MthTI is a type II restriction enzyme from the archaeon Methanothermobacter thermautotrophicus. The site considered here lies near its C-terminus, where strands, loops and helices meet.

Target sequence: MSNLLQAIMNIKSIQERNLGSYKGVQDSKNRMNQMGVTLEVFLKDAFCNTFDIENKDLVYSEYFSYLGNQNNPPDMILKGGDAVEVKKITGIKTSIQLNSSYPKSKLFVSDSRITEACKNCEDWEVKDIIYAIGTIPNRVLKLMFFVYGDCYAASPSIYQRIVEEVKGGLHSTGLEFSETNELGRINRVDPLGITDLRVRGMWIIKHPIKVFKNIIPPESIKNNNFNLIALMKAEKYKQFPKKDRKRIEAEDNIEVTDVKIKDPDNPAKLLDSVLVRYDEI

The binder was a 119-residue nanobody with this starting sequence: EVQLVESGGGVVQPGGSLRLSCAASGFTFKSYWMSWVRQAPGKGPEWVSRISGKGGYTLYADSVKGRFTISRDNSKNTLYLQMNSLRPEDTALYYCARWTYESKTFDSSSQGTLVTVSS

Modelled complex:
Amino acid sequence: MSNLLQAIMNIKSIQERNLGSYKGVQDSKNRMNQMGVTLEVFLKDAFCNTFDIENKDLVYSEYFSYLGNQNNPPDMILKGGDAVEVKKITGIKTSIQLNSSYPKSKLFVSDSRITEACKNCEDWEVKDIIYAIGTIPNRVLKLMFFVYGDCYAASPSIYQRIVEEVKGGLHSTGLEFSETNELGRINRVDPLGITDLRVRGMWIIKHPIKVFKNIIPPESIKNNNFNLIALMKAEKYKQFPKKDRKRIEAEDNIEVTDVKIKDPDNPAKLLDSVLVRYDEI
Amino acid sequence: EVQLVESGGGVVQPGGSLRLSCAASGFTFKSYWMSWVRQAPGKGPEWVSRISGKGGYTLYADSVKGRFTISRDNSKNTLYLQMNSLRPEDTALYYCARWTYESKTFDSSSQGTLVTVSS
Repeated sequence: MSNLLQAIMNIKSIQERNLGSYKGVQDSKNRMNQMGVTLEVFLKDAFCNTFDIENKDLVYSEYFSYLGNQNNPPDMILKGGDAVEVKKITGIKTSIQLNSSYPKSKLFVSDSRITEACKNCEDWEVKDIIYAIGTIPNRVLKLMFFVYGDCYAASPSIYQRIVEEVKGGLHSTGLEFSETNELGRINRVDPLGITDLRVRGMWIIKHPIKVFKNIIPPESIKNNNFNLIALMKAEKYKQFPKKDRKRIEAEDNIEVTDVKIKDPDNPAKLLDSVLVRYDEI
Repeated sequence: EVQLVESGGGVVQPGGSLRLSCAASGFTFKSYWMSWVRQAPGKGPEWVSRISGKGGYTLYADSVKGRFTISRDNSKNTLYLQMNSLRPEDTALYYCARWTYESKTFDSSSQGTLVTVSS
């Protein structure tokens, strides 16, 4: 079974071997979306330690219970473990587009946006979700930020309350509506009745570098060749196998630090958390 | 320590009216959407109406639409249901509950208030 601590160790190993460059291209003829495919393949290889293996699909099938190949979340589920959602951006601190899905503190099997294959890949009701956010300027991975959803996103009720208020406001306009999974669709808004307006929630979230600047000083990442940062609650860190925790804590060039972060549901509360850093200068 | 206490039920003739109240304590009332749910004798619970935290948006089951009006007073932490043109099929135990999106279930811990519509 794989986990985030193993993935961090595997990324460290490949970075030291390759001096900070990722070349996850599998077939030059099929590099239609090189950056996005490269990051997702890079992360699969990180969890499986398959960077240099030709028959990756067999190993992937041993480590993942679900691999997404559509725009449905999540991108992957580790067997008996966490869900992972991959986001690629080209600029440091660029806001992250989530499209029509608000950010998730946890992944629930009841979520209407996940596939039946994802619901049935294991016997599960709730999973932790990792947002794996890669900053890739000029096709080079400069920052890999792993943040658990419950450190970063509020509870669903907070976002759903906003959605219901917006939907209610649209219905109060007195215009003709149809049922939709979006915020709303307002039909026949023009005098000829030939124009419909689709109303979508296009969610964005601040990059975790900006959100957590109080525990990650900007000068500590500036001018580095590569930064890996992982943020999780202390209780989550303690749930990893002791051998994996001891292995990562023994590395001279990995810092594992106890930190406090604001509770996404109530900024007056602090959460005991663990920050893991691997910085390649 | 969430507490929801319903009142205002009673016996009324068909076509009559009643106003139910729900006094809330132990949580930030204005931050929650609230619902009325009813349970007729020998039947499962039936959703009746829902209101947004600020009170600007209301939803009704088809069986009560046009006859019932949900409202709230956030300064008094009180939820209301005005029931007009009552019918025998409205006979039920009525509860108030917080609406939560996470479970899509009603979070109720109250005894309810009994409404009986009979001649």

Every structure and change in binding described here was computed, not observed in an experiment. Numbering runs sequentially along each chain and follows no antibody scheme. All mutations were in the binder, and the parent sequence means the best design up to that point.

The first variant, G56S with T100I, E102D and T105L, was predicted to boost binding. It added a hydroxyl at 56, shortened an acid and replaced two threonines with hydrophobic residues. Neither it nor the starting design could be placed reliably on the target, so contacts could not explain the gain. It became the parent sequence.

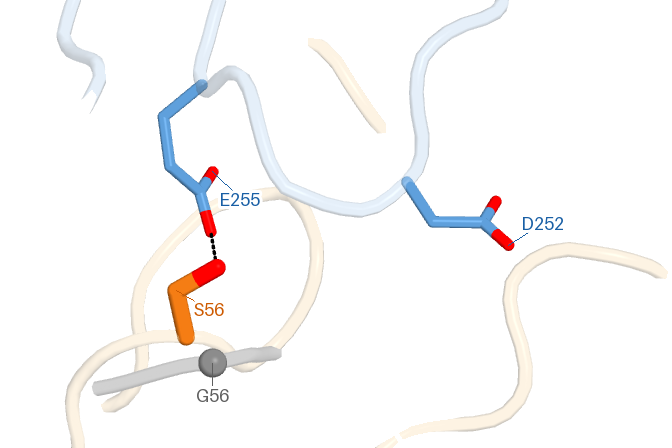
G56S near target D252 and E255, with the old binder laid onto the new pose; the old side chain is gray, the new one orange and target residues blue. In every panel, a dashed line is a polar contact in that particular model; the description keeps to bonds found in a majority of the models.

Together, S52R, G53N, L59H and W99S were predicted to diminish binding. They added bulk at 52 and 53 and removed a large aromatic ring at 99, but the binding geometry remained too uncertain to identify a cause. The parent sequence was kept.

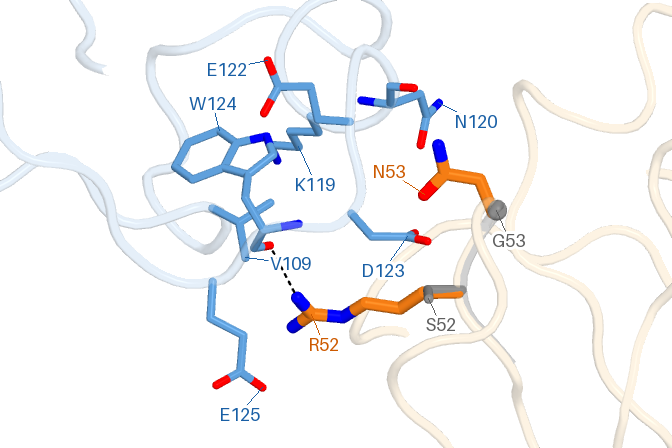
G53N and S52R, with the old binder laid onto the new pose, near target residues including K119, N120, E122 and W124.

A variant carrying G53N, G55Y, S56Y and I100T was predicted to destabilize the complex and was dropped. Losing two flexible glycines or the hydrophobic isoleucine might have mattered, but there was still no dependable placement to judge from.

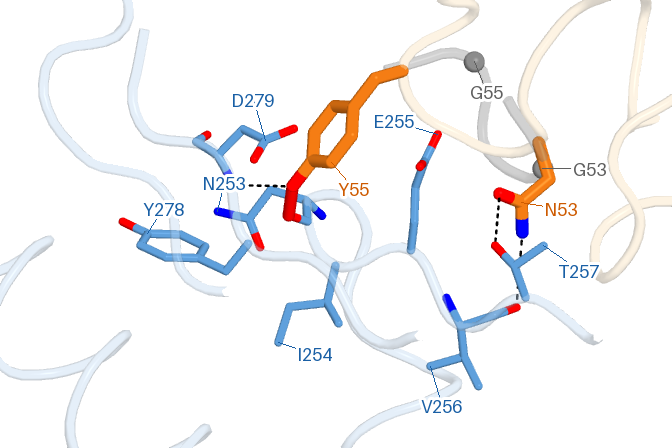
G55Y and G53N beside target N253 to T257, Y278 and D279.

The combination of D102G, S103D, L105F, F106D and D107Q, in and just after the third binding loop, was predicted to stabilize the complex. The binder now had a well-defined placement, in which its G102 formed a backbone-to-backbone hydrogen bond with target N214. Glycine, having no side chain, may have let the two backbones approach. The other four residues made no lasting target contact, though they could have shaped the loop. All five mutations were carried forward.

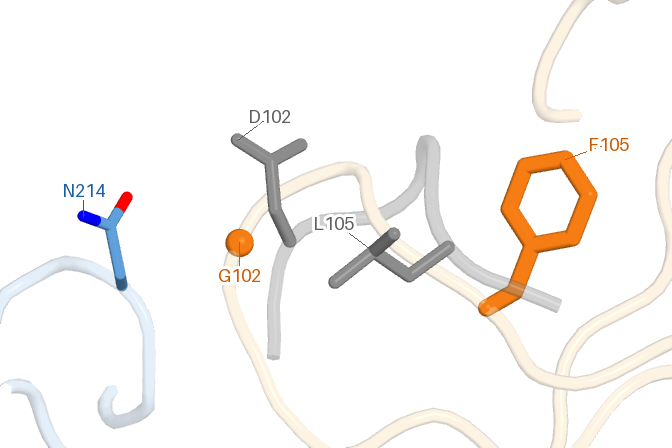
D102G and L105F, with target N214.

S31K alone was predicted to leave binding essentially unchanged. The lysine kept serine's backbone hydrogen bond with target D258 and added a salt bridge to target E249, while binder Y32 and Y101 also gained contacts. Surface salt bridges often barely repay the cost of shedding water and ordering a long side chain, which may have applied here. The mutation was not retained.

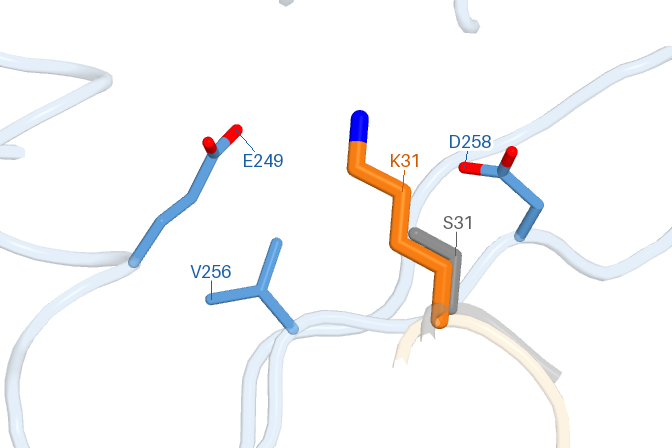
S31K with target E249, V256 and D258.

Pairing L59Y with I100F was predicted to boost binding greatly. Binder L59 had rested against target P217 and E219, whereas the tyrosine lay against E219 and S220. Binder F100, like the isoleucine, touched target K260 and shared a backbone hydrogen bond with it. Elsewhere, binder W47 met target E219, and binder R50 gained a salt bridge to E219 and contact with P217, although binder Y57 lost contacts with target S220 and D279. A better fit around target E219 plausibly contributed. This variant became the parent sequence.

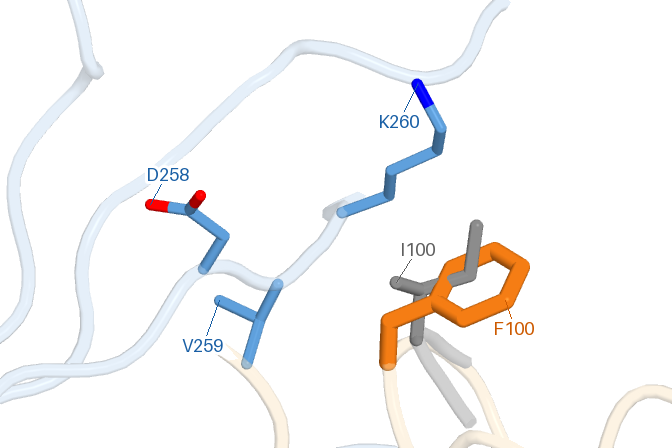
I100F beside target D258, V259 and K260.

With R98K, F100I and S108W, the complex was predicted to be strongly destabilized. Position 100 kept its interactions with target K260, and positions 98 and 108 had no persistent target contact before or after. Binder W99 lost its packing against target N214, hinting that changes at the loop's base had disturbed it. The parent sequence stayed.

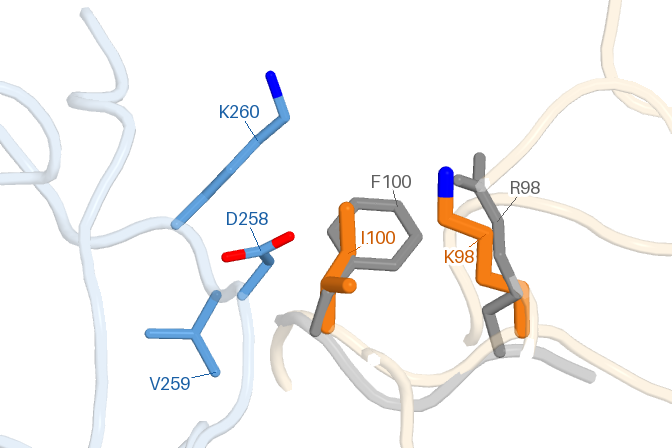
F100I and R98K, with target D258 to K260.

The single mutation F105L was predicted to diminish binding sharply and was discarded. Neither side chain engaged the target consistently, and binder W33 and Y57 even gained contacts with target S220 and I281, respectively. The contacts did not explain the loss; an effect on the loop's own conformation was one possibility.

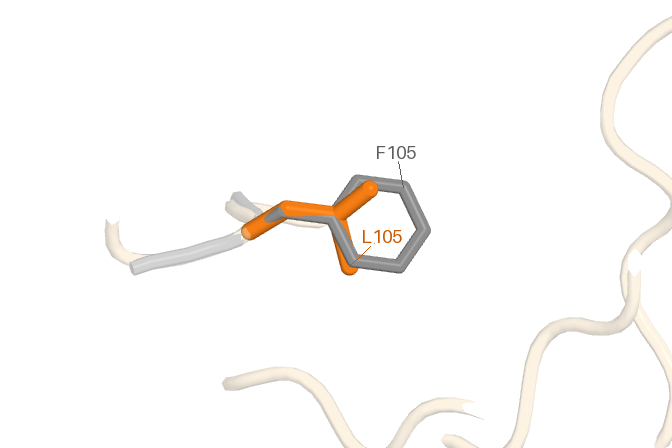
F105L, with no target residue close enough to be drawn.

F100I by itself was predicted to destabilize the complex. Isoleucine preserved the interactions with target K260 and also reached target V259. Binder W33 and W99 gained contacts, but binder Y101 came away from target L270, which may have offset those additions. The parent sequence kept its phenylalanine.

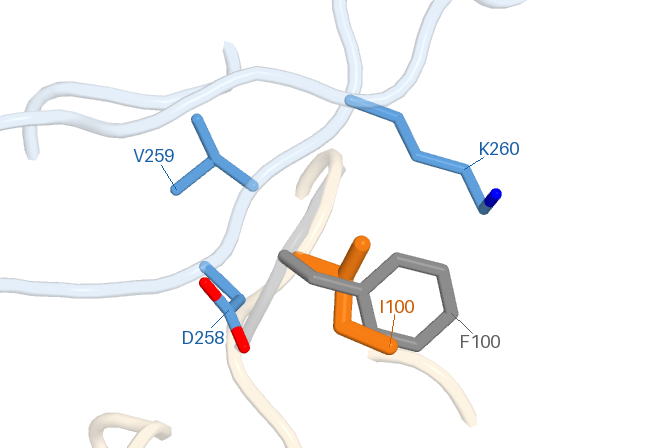
F100I beside target D258, V259 and K260.

Combining F100I with F105M was predicted to boost binding slightly. Binder I100 again added target V259 to its interactions with K260, while M105, like F105, had no stable target contact. Only the methionine distinguished this variant from the preceding one, so it appeared to suit the I100 loop better than phenylalanine did, presumably indirectly. Both mutations entered the parent sequence.

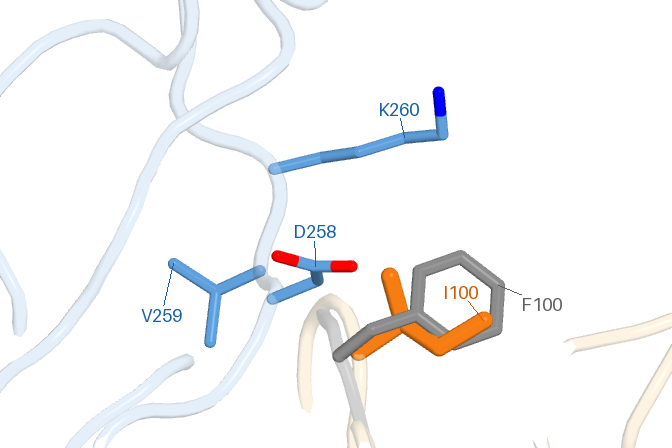
F100I in the variant that also carried F105M, with target D258 to K260.

K30S was predicted to diminish binding and was not kept. Neither residue held a contact with the target. Binder W33 lost its packing against target P217, while binder Y57 and Y101 gained contacts. Removing a positive charge near an acidic surface, or shifting the first binding loop, might have been responsible.

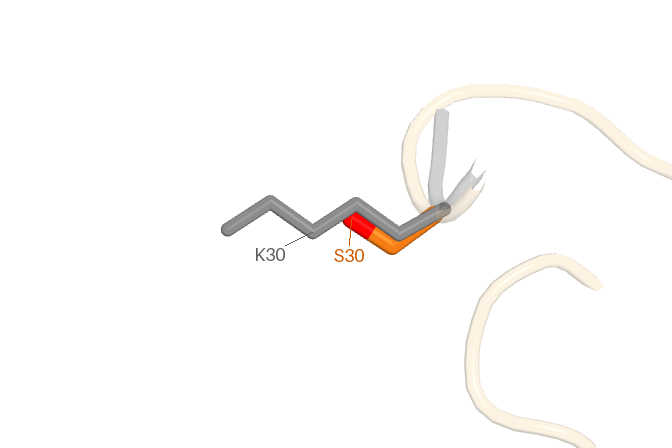
K30S, with no target residue near enough to be drawn.

For G102N with M105L, the prediction was a large destabilization of the complex. Glycine's backbone hydrogen bond with target N214 disappeared, and the asparagine only grazed that residue. This fitted a need for glycine at 102, but L105, still away from the target, had been costly before and could have shared the blame. Neither mutation was retained.

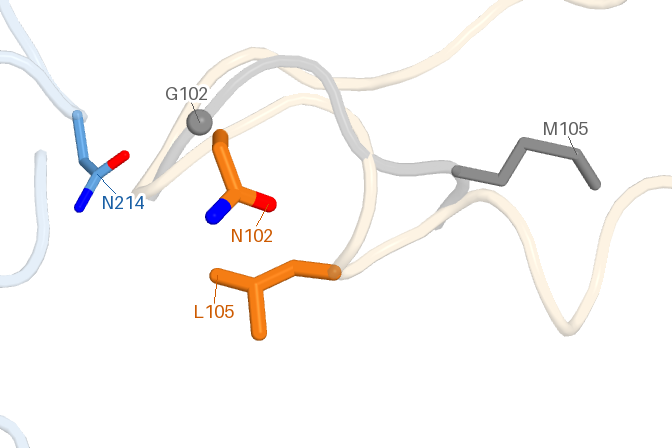
G102N and M105L, with target N214.

K30S plus M105L was predicted to diminish binding, leaving the parent sequence in place. Neither position touched the target steadily before or after, so contacts offered no explanation. The result did agree with the earlier single mutations to serine at 30 and leucine at 105.

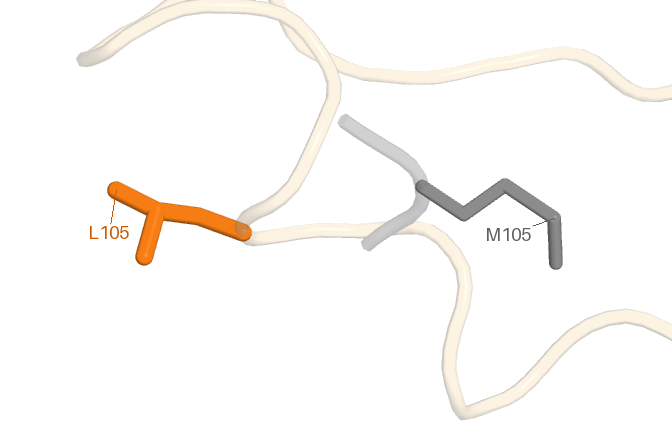
M105L, with the old binder laid onto the new pose and no target residue close enough to be drawn.

A variant with K30S, S31K and M105F was predicted to leave the complex about as stable as before. Binder K31 kept the backbone hydrogen bond with target D258 and now also leaned against it, while positions 30 and 105 remained without lasting target contacts. Binder G55 gained a hydrogen bond to target E255, and binder Y101 engaged target K260 and K262. These additions may have balanced the costs expected at 30 and 105. The parent sequence was unchanged.

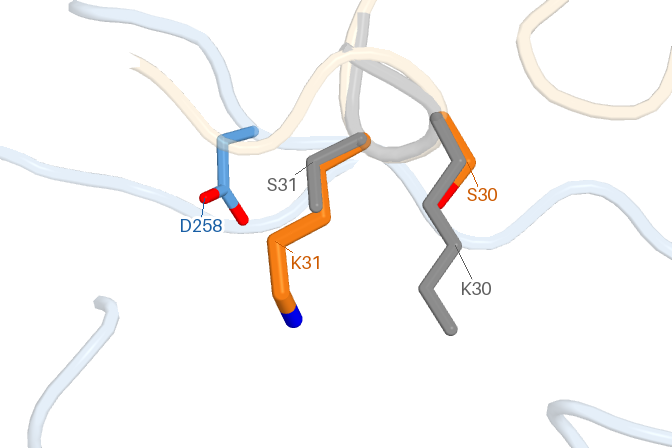
S31K and K30S, with target D258.

The best design overall was therefore the variant that introduced F100I with F105M, and it was predicted to bind far better than the starting nanobody. Its net mutations were G56S, L59Y, T100I, E102G, S103D, T105M, F106D and D107Q.

Final sequence: EVQLVESGGGVVQPGGSLRLSCAASGFTFKSYWMSWVRQAPGKGPEWVSRISGKGSYTYYADSVKGRFTISRDNSKNTLYLQMNSLRPEDTALYYCARWIYGDKMDQSSSQGTLVTVSS

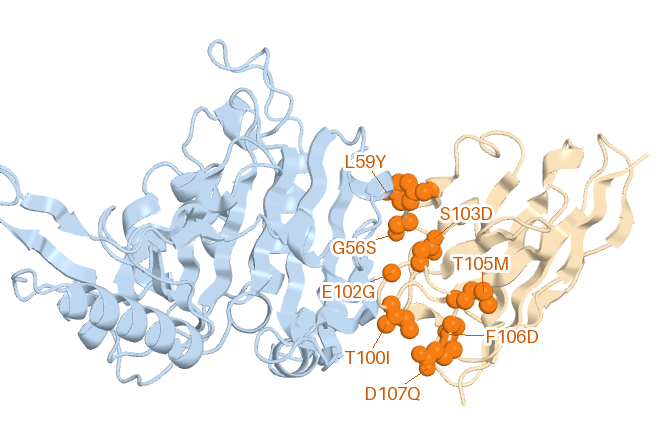
The whole final complex, with the target pale blue, the binder pale orange and side chains that differ from the start as orange spheres.

Against this target, the predictions favored backbone hydrogen bonds from binder positions 31, 100 and 102 to target D258, K260 and N214, respectively, with a hydrophobic isoleucine or phenylalanine at 100 and glycine at 102. The binder's aromatic W33, W47, Y59, W99 and Y101 covered the target stretch from N214 to S220, where binder R50 supplied a positive partner for E219. Binder S52, G53, K54, S56 and Y57 surrounded target E255, with the two small hydroxyl side chains providing hydrogen bonds.

Away from direct contact, the predictions favored lysine at binder position 30 and, alongside I100, methionine at 105. They disfavored leucine at 105, serine at 30 on its own, and the combinations that replaced G102 or altered R98 and S108. Extra contacts alone did not guarantee better predicted binding.